# Fitting a helical minibinder to a MarR-type protein

The target is an HTH marR-type domain-containing protein from Actinomycetes, and the sequence used may be one domain of it. The binding site is mostly helical, combining aromatic and aliphatic surfaces with several arginines and a loop whose backbone can form hydrogen bonds.

Target sequence: MAVDDERSAMIKRIGDIQRELGRHFAEDQSSPLFSSPLTLRQLNVMMLLTSAGSASGQQIAQRLGVSLATVTGIVDRLVAHGLATRREDPADRRIRLVELTEEGGRLLQDIADAGFARYSRLLEQLDTDTLRELEAVMEKISRAAQGFA

The starting design was a 67-residue minibinder that met this site with two helices.

Starting sequence: SRARRLLRLAFATIFGEQIADIYERRARERADDDDDDEERRRELERQLDILFDDVPRFMALLAREAE

Computed backbone of the complex, before any changes:
């Protein structure tokens, strides 16, 4: 019982550290996310489209938990910014599919790469022994995740 | 490289928290204490849940494309 409480407290502290790091990176105003006018709903649509390749307005509405009318507004703004486009579904011409443009995909990639580059620069400031410890821990986590099927 | 892919996966959680903090801060800067604030807060929380569900897959896809 005391060991289980200690383990729970350790896991909580690890999570708290990860949130503190996220706040640190969120203060980086050079990130493309700060200069982009994306709402969180727009960002979630773009991430869905990256994973799915394309989606109907109905699929987007179901994923985001919003009305189809709301999705139409979200997609219209993405299209107006050149981040998404619409096409007819070749299997059913009544259905319009939404997909990212090359610019939309590049924006998401740039946002992720900027964060990763800053993270890598932070890690470069650590001494070699600390980096070895981090690598060993990350390999243990990766192995544990493989058993998580 | 394998090492670069592992770093991207390790960063995925921090990336999600970074995005969450940006949008939570934007919401606080616009908030007041009326009923519209409560509805906006619930919507923000729902969209953040969607974000956290999607970030690991998104980061994994980007790592595969970099290969």
């Amino acid at each position: 019982m005391a060991v289980d409480d200690e383990r729970s407290a350790m896991i909580k502290r690890i999570g708290d550290i990860q949130r503190e790091l996220g706040r640190h990176f969120a203060e980086d105003q050079s990130s493309p996310l700060f200069s982009s006018p994306l709402t969180l709903r727009q960002l979630n649509v773009m991430m869905l489209l990256t994973s799915a390749g394309s989606a109907s307005g109905q699929q987007i509405a179901q994923r985001l938990g919003v009305s189809l009318a709301t999705v139409t507004g979200i997609v219209d703004r993405l299209v107006a910014h050149g981040l998404a486009t619409r096409r007819e579904d070749p299997a059913d011409r009544r259905i319009r599919l939404v997909e990212l443009t090359e610019e939309g995909g590049r924006l998401l990639q740039d946002i992720a790469d900027a964060g990763f580059a800053r993270y890598s620069r932070l890690l470069e400031q650590l001494d070699t022994d600390t980096l070895r410890e981090l690598e060993a821990v990350m390999e243990k986590i990766s192995r544990a995740a493989q058993g998580f099927a | 490289s394998r090492a670069r892919r592992l770093l991207r996966l390790a960063f995925a959680t921090i990336f999600g928290e970074q995005i969450a903090d940006i949008y939570e801060r934007r919401a606080r800067e616009r908030a007041d204490d009326d009923d519209d604030d409560e509805e906006r807060r619930r919507e923000l929380e729902r969209q953040l849940d969607i974000l956290f569900d999607d970030v690991p897959r998104f980061m994994a896809l980007l790592a595969r494309e970099a290969e």

Every structure and effect described here was predicted, and none was measured. A script chose the replacements, and each variant was built on the best design so far and compared with it. Replacements always refer to binder residues.

## 1. E43H + L48F

In the binder's second helix, E43 formed a salt bridge with target R41, and L48 rested against target L40. The variant came out far behind in the prediction. F48 still touched target L40, while H43 made a hydrogen bond to target R41. A mostly neutral histidine is probably a poorer partner for arginine than glutamate is, though the bulkier phenylalanine may also have contributed.

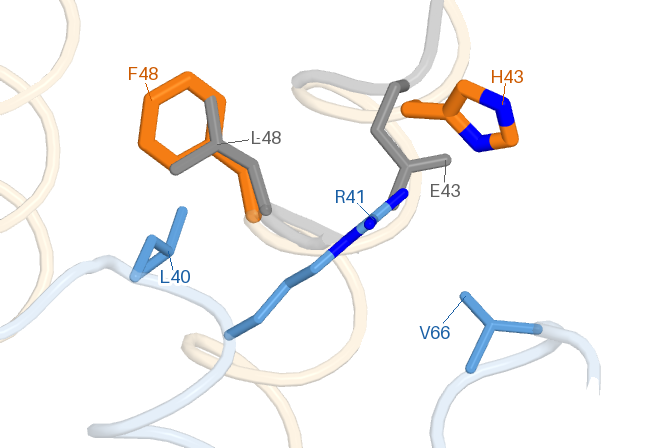
E43H + L48F near target L40 and R41, with old side chains in gray, new ones in orange and target residues in blue. Each close-up shows one of several predicted models, with close polar atoms joined by dashes; the text follows the consensus of the predictions, so the two can differ.

## 2. Y23I + Q47Y + F58L

First-helix Y23 lay against target L33, L38, T39 and L40. On the second helix, Q47 hydrogen-bonded to target N44 and the L64 backbone, and F58 touched target M47, T50 and L108. These replacements were predicted to destabilize the complex severely. No reliable binding arrangement emerged, perhaps because three separate contact patches changed shape at once.

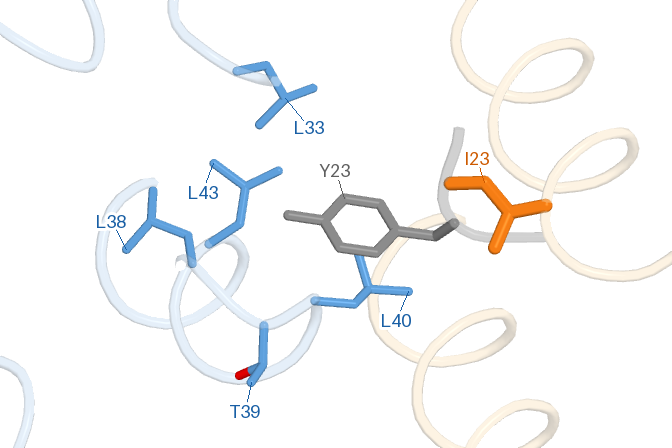
Y23I, laid onto the earlier design's pose, beside target L33, L38, T39 and L40.

## 3. F15M + E17L

In the first helix, F15 covered target I111 and A112, and E17 lay against target R19. The pair was expected to reduce affinity sharply. M15 only grazed the ring's former partners, and L17 contacted target Q18 instead. Flexible methionine may have filled the hydrophobic patch less well, although the loss of a negative charge near arginine could also have mattered.

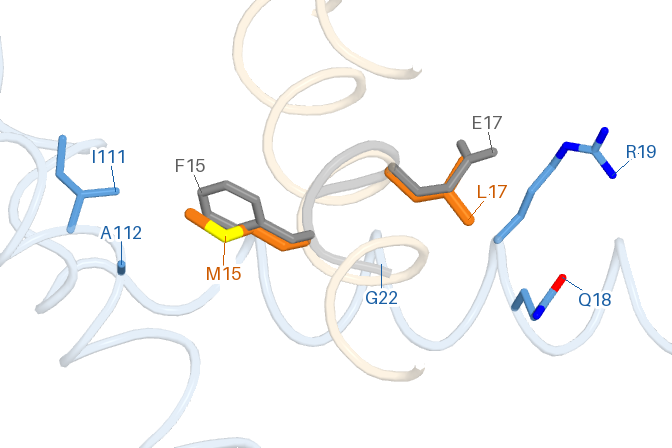
F15M + E17L with target Q18, R19, I111 and A112.

## 4. E17S + Q18S + E65R

Binder E17 touched target R19, binder Q18 hydrogen-bonded to the backbone of target F25, and E65 brushed target Q109. The prediction was essentially level, so the starting design stayed. S18 lost the hydrogen bond but still fitted against target G22, F25 and A26, while S17 and R65 made little contact. The longer original side chains seemed dispensable in this combination.

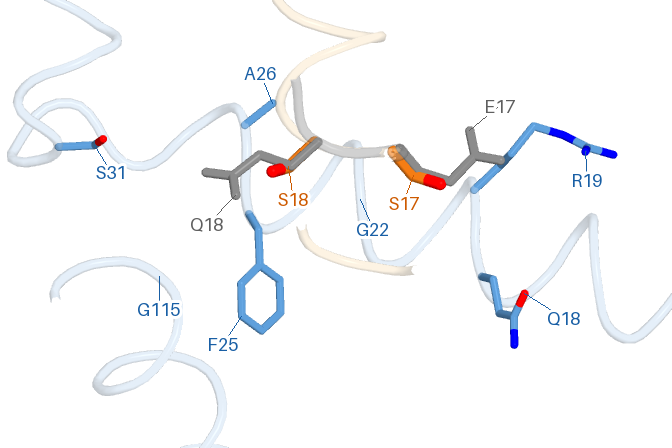
E17S + Q18S facing target R19, G22, F25 and A26.

## 5. F15Y + R46E + L51F

F15 sat on target I111 and A112. In the second helix, R46 lay near the similarly charged target R41, and L51 touched target M47. This variant came out behind in the prediction. Y15 kept its partners, E46 removed the charge conflict, and F51 reached target L40 and L43 as well. However, binder I19 and V55 lost contacts, suggesting that the added bulk disturbed nearby packing.

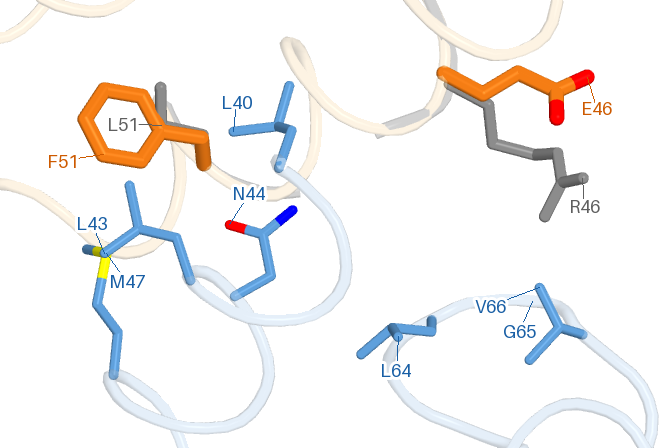
R46E + L51F with target L40, L43, M47 and L64.

## 6. D21Y + Y23F + L51T

First-helix D21 lay against target R23 and A26, Y23 hydrogen-bonded to the backbone of target L38, and L51 met target M47. Expected affinity hardly changed, and the variant was not kept. Y21 retained the same neighbours. F23, lacking a hydroxyl, lost its bond to the loop, while T51 gained one to target N44. Gains and losses may have cancelled.

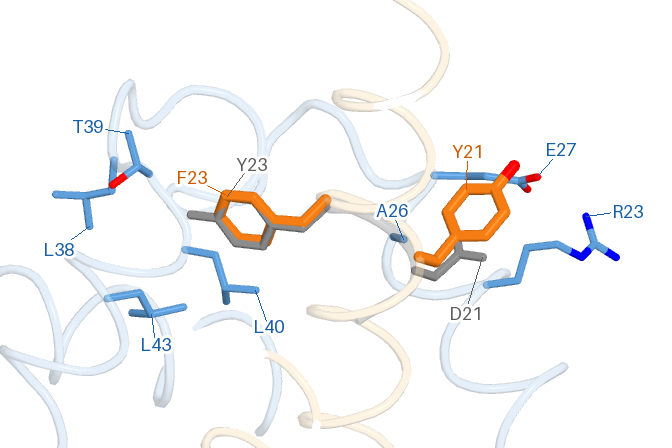
D21Y + Y23F beside target R23, A26, L38 and L40.

## 7. F11I + Q18M + Y23L

On the first helix, F11 nestled among target F25, G115, F116 and Y119, while binder Q18 and Y23 each hydrogen-bonded to the target backbone. The prediction put this variant far behind. Both bonds disappeared, I11 reached only target F116 and Y119, and L23 left the loop for target L40 and L43. The smaller aliphatic side chains probably could not cover the surfaces the two rings had spanned.

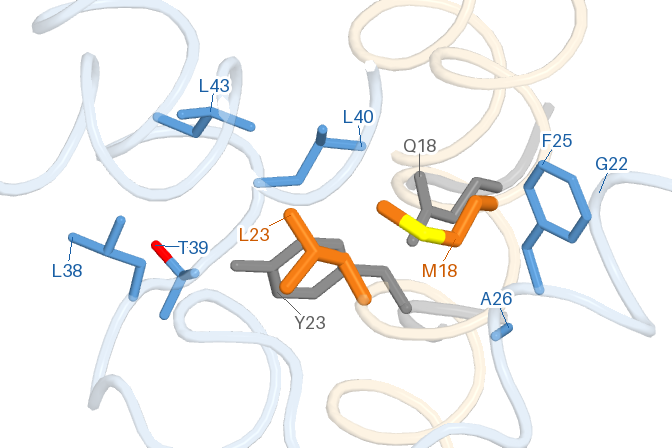
Q18M + Y23L with target F25, A26, L38, L40 and L43.

## 8. Q47L + L51F

Q47 touched target L40 and R41 and hydrogen-bonded to target N44 and L64. One turn along, L51 met target M47. A large destabilization of the complex was predicted, and the binder could not be placed with confidence. Leucine cannot replace an amide's hydrogen bonds, and the larger F51 may have crowded the area, but neither effect was isolated.

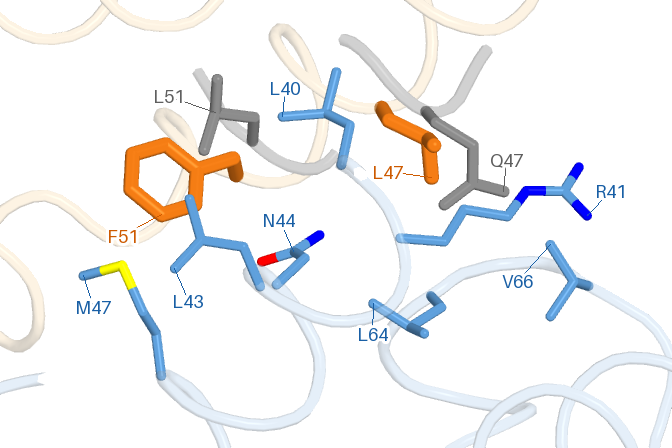
Q47L + L51F near target L40, N44, M47 and L64.

## 9. Q18S + D21A

Binder Q18 lay over target G22, F25 and A26, and D21 touched target R23 and A26. The pair was predicted to stabilize the complex and became the best design so far. S18 kept target G22 and F25 without the backbone bond, and A21 kept target R23. The charge conflict between binder R46 and target R41 also disappeared. Small side chains may suit this close approach between helices, but no new contact explained the gain, and Q18S had already appeared in a neutral variant.

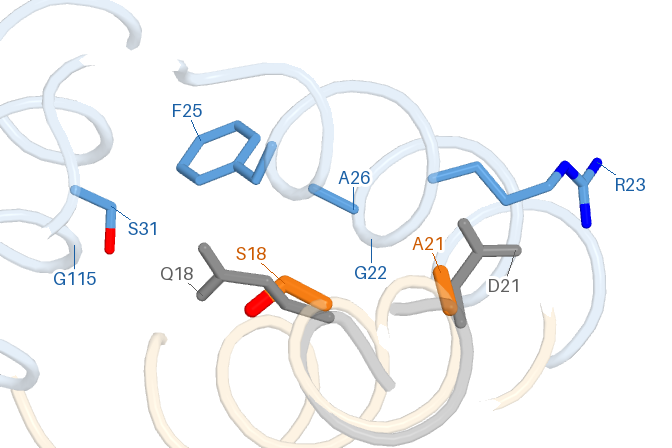
Q18S + D21A facing target G22, R23, F25 and A26.

## 10. A21W + Y23V + I50W

A21 touched target R23, Y23 held the target loop, and second-helix I50 sat against target N44, R63 and L64. Affinity was expected to fall steeply. The model gave no dependable binding geometry. Two tryptophans may have been too large for these positions, while valine offered neither tyrosine's reach nor its hydroxyl.

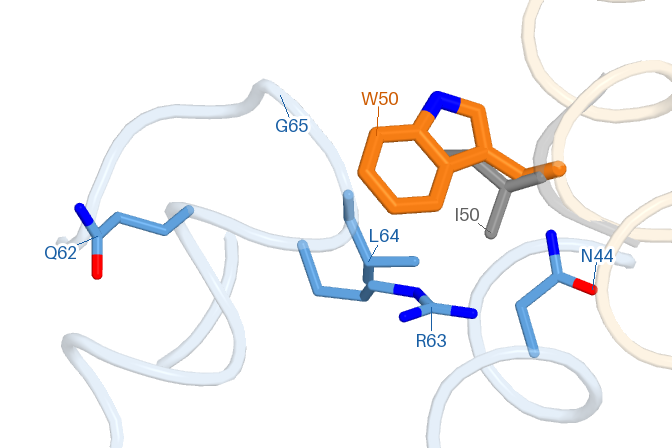
I50W beside target N44, R63 and L64.

## 11. R8Y + R57K + F58Y

First-helix R8 leaned on target F116. On the second helix, R57 skimmed target S51, and F58 contacted target M47, T50 and L108. This variant came out ahead in the prediction, and all three replacements were carried forward.

Y58 preserved the ring's packing and added hydrogen bonds to the backbone of target L108 and Q109, while Y8 placed an aromatic ring against target F116. Either could plausibly have outweighed K57's unfavorable proximity to the positive target R63.

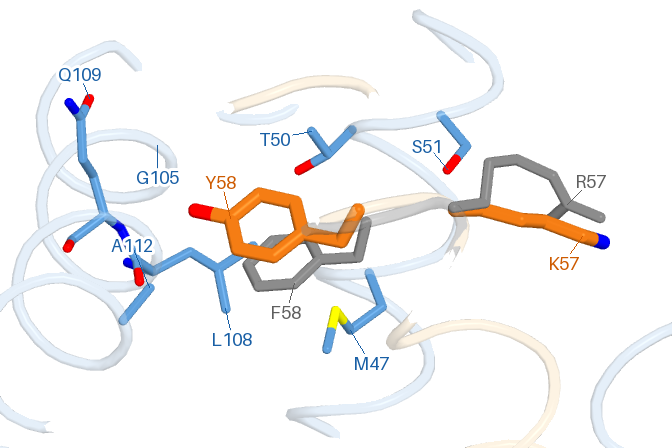
R57K + F58Y with target M47, S51, L108 and Q109.

## 12. I19L + Y23D + R26Q + Q47W

I19 touched target L33 and L43, Y23 and R26 hydrogen-bonded to the target loop's backbone, and Q47 bonded to target N44 and L64. Together the replacements were predicted to destabilize the complex greatly. With no trustworthy pose, the cause remained uncertain. A charged aspartate among leucines and a bulky tryptophan at a hydrogen-bonding position were both plausible liabilities.

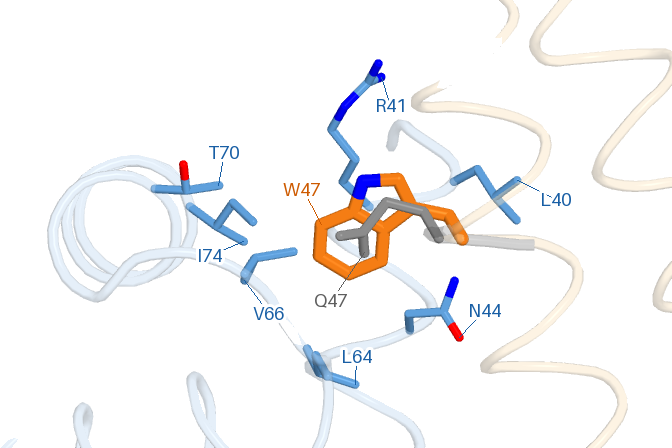
Q47W near target L40, R41, N44 and L64.

## 13. L9E + I14V + I50V + L61V

On the first helix, L9 touched target M138 and S142, and I14 met target L21, F25 and Y119. On the second, I50 contacted target N44, R63 and L64, and L61 touched target T50. The prediction was roughly a tie, so nothing was kept. E9 gained a hydrogen bond to target S142, possibly offsetting the packing each shorter valine gave up and the bonds lost by binder Q47.

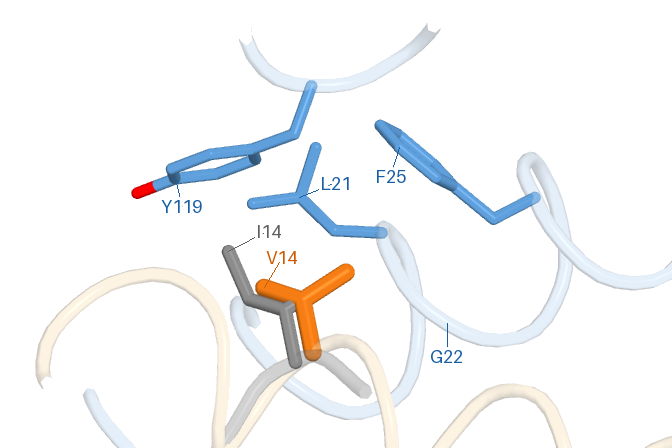
I14V against target L21, F25 and Y119.

## 14. E24R + R46Q

Neither E24 in the first helix nor R46 in the second had a consistent target contact at this stage. Predicted stability stayed about the same, and the best design so far was retained. Q46 formed a hydrogen bond to the backbone of target L64, while binder E43 lost packing against target R41. An extra hydrogen bond can be worth little when water could satisfy the same groups.

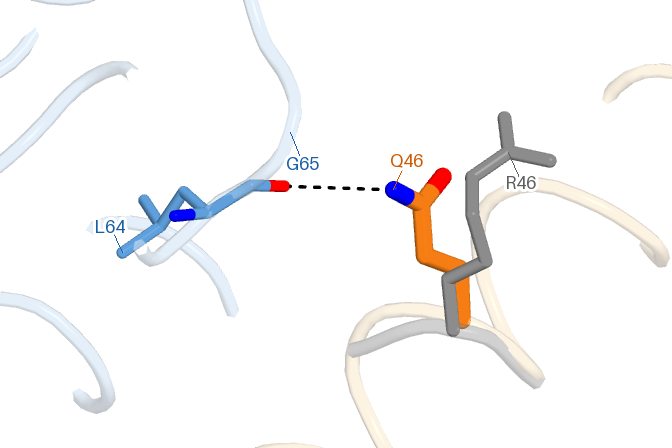
R46Q beside target L64 and G65.

## 15. R26L + E43L + L62V

R26 hydrogen-bonded to the backbone of target L33, F34, S36 and L38. E43 paired with target R41, and L62 lightly brushed target Q109 and A112. This set was expected to reduce affinity substantially. Both new leucines gave up those polar interactions. V62 settled against target A112 and F116, but that apparently could not compensate for losing the loop bonds and the salt bridge.

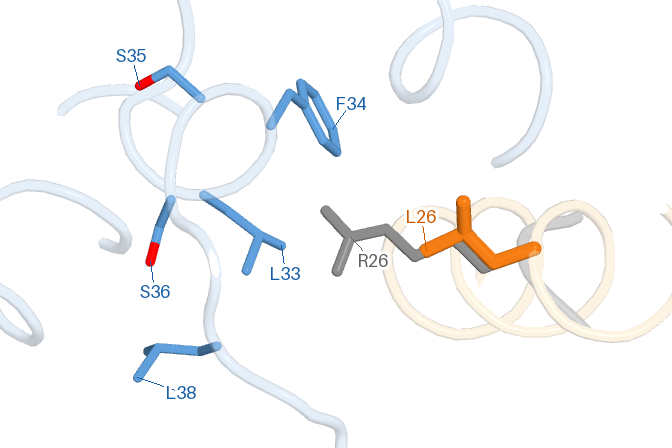
R26L beside target loop residues L33, F34, S36 and L38.

## 16. F11K + Y23F + Q47N

F11 rested on target G115, F116 and Y119, Y23 bonded to target L38, and Q47 bonded to target N44 and L64. In the prediction, the variant fell far behind. K11 hydrogen-bonded to target S120 but brought a charge into an aromatic patch. F23 lost its loop bond, and the shorter N47 kept only its backbone bond to target N44. Since Y23F had been tolerated in variant 6, the other two replacements were the likelier causes.

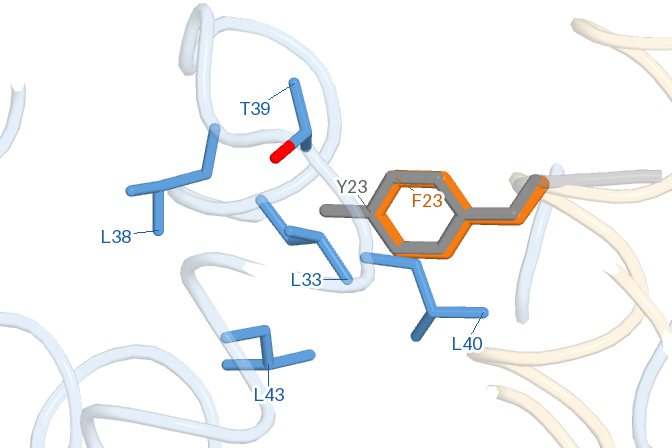
Y23F with target L33, L38, T39 and L40.

## 17. L6F + F11L + Y58P + M59L

L6 touched target M138 and E139, F11 occupied the aromatic patch, Y58 spanned target M47, T50 and L108, and M59 grazed target A112. The complex was predicted to be much less stable. F6 added target S142 and L59 changed little, but L11 lost target G115 and P58 retained only target M47. Proline removed the ring and its hydroxyl and probably also strained the second helix.

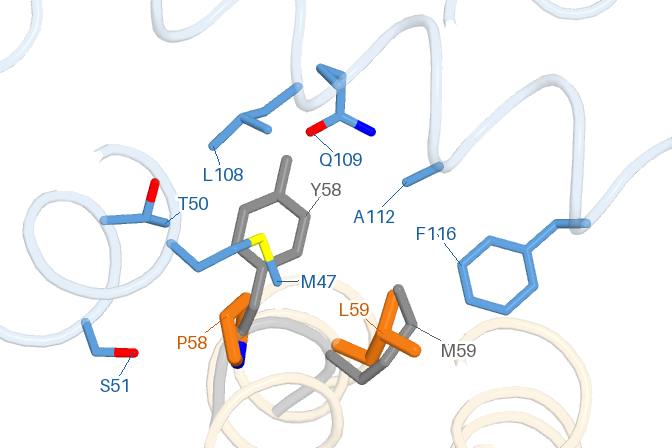
Y58P + M59L near target M47, T50, L108 and A112.

## 18. L9E + I14V + E17N + I50V

L9 lay on target M138 and S142, I14 on target L21, F25 and Y119, E17 on target R19, and I50 on target N44, R63 and L64. The combination was expected to enhance affinity and was kept.

E9 hydrogen-bonded to target S142, V14 retained its partners, and N17 added a bond to the backbone of target Q18. V50 lost target R63, and binder Q47 lost its side-chain bonds. The neutral variant 13 shared three of these replacements, so the difference lay in adding E17N, keeping L61, or both.

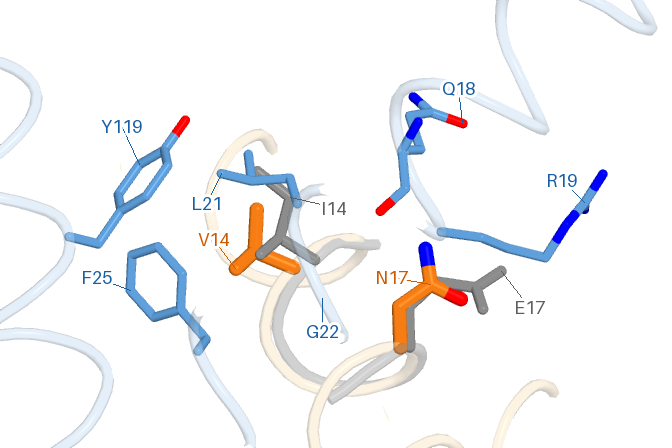
I14V + E17N with target Q18, R19, L21, F25 and Y119.

## The final design

Variant 18 was the overall best and came out far ahead of the start in the prediction. It carried R8Y + L9E + I14V + E17N + Q18S + D21A + I50V + R57K + F58Y, and its interface was modelled with confidence.

Final sequence: SRARRLLYEAFATVFGNSIAAIYERRARERADDDDDDEERRRELERQLDVLFDDVPKYMALLAREAE

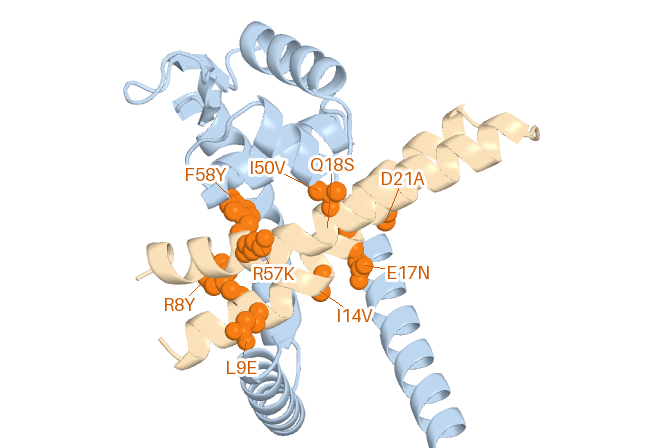
The final complex, with the target in pale blue, the binder in pale orange and side chains that differ from the start as orange spheres.

## What this target wants from a binder

The predictions favored aromatic anchors on both binder helices: F11 against target F116 and Y119, F15 against target I111 and A112, Y23 along the target loop, and Y58 between target M47 and L108. Tyrosine at 23 and 58 combined packing with a backbone hydrogen bond, although phenylalanine at 23 was tolerated in one combination.

Around those anchors, they favored polar side chains with specific partners: R26 for the target loop's backbone, E43 for target R41, and Q47 beside target N44. Where the first helix passed target residues 18 to 26, compact side chains such as V14, N17, S18 and A21 were enough.

The predictions argued against replacing the anchor rings with aliphatic or charged residues, making positions 26, 43 or 47 hydrophobic, or putting proline at 58. Every variant that changed Q47 or added bulk at 50 or 51 fell behind. Because replacements always came in groups, these preferences are patterns across variants, and each position's individual contribution remains an inference.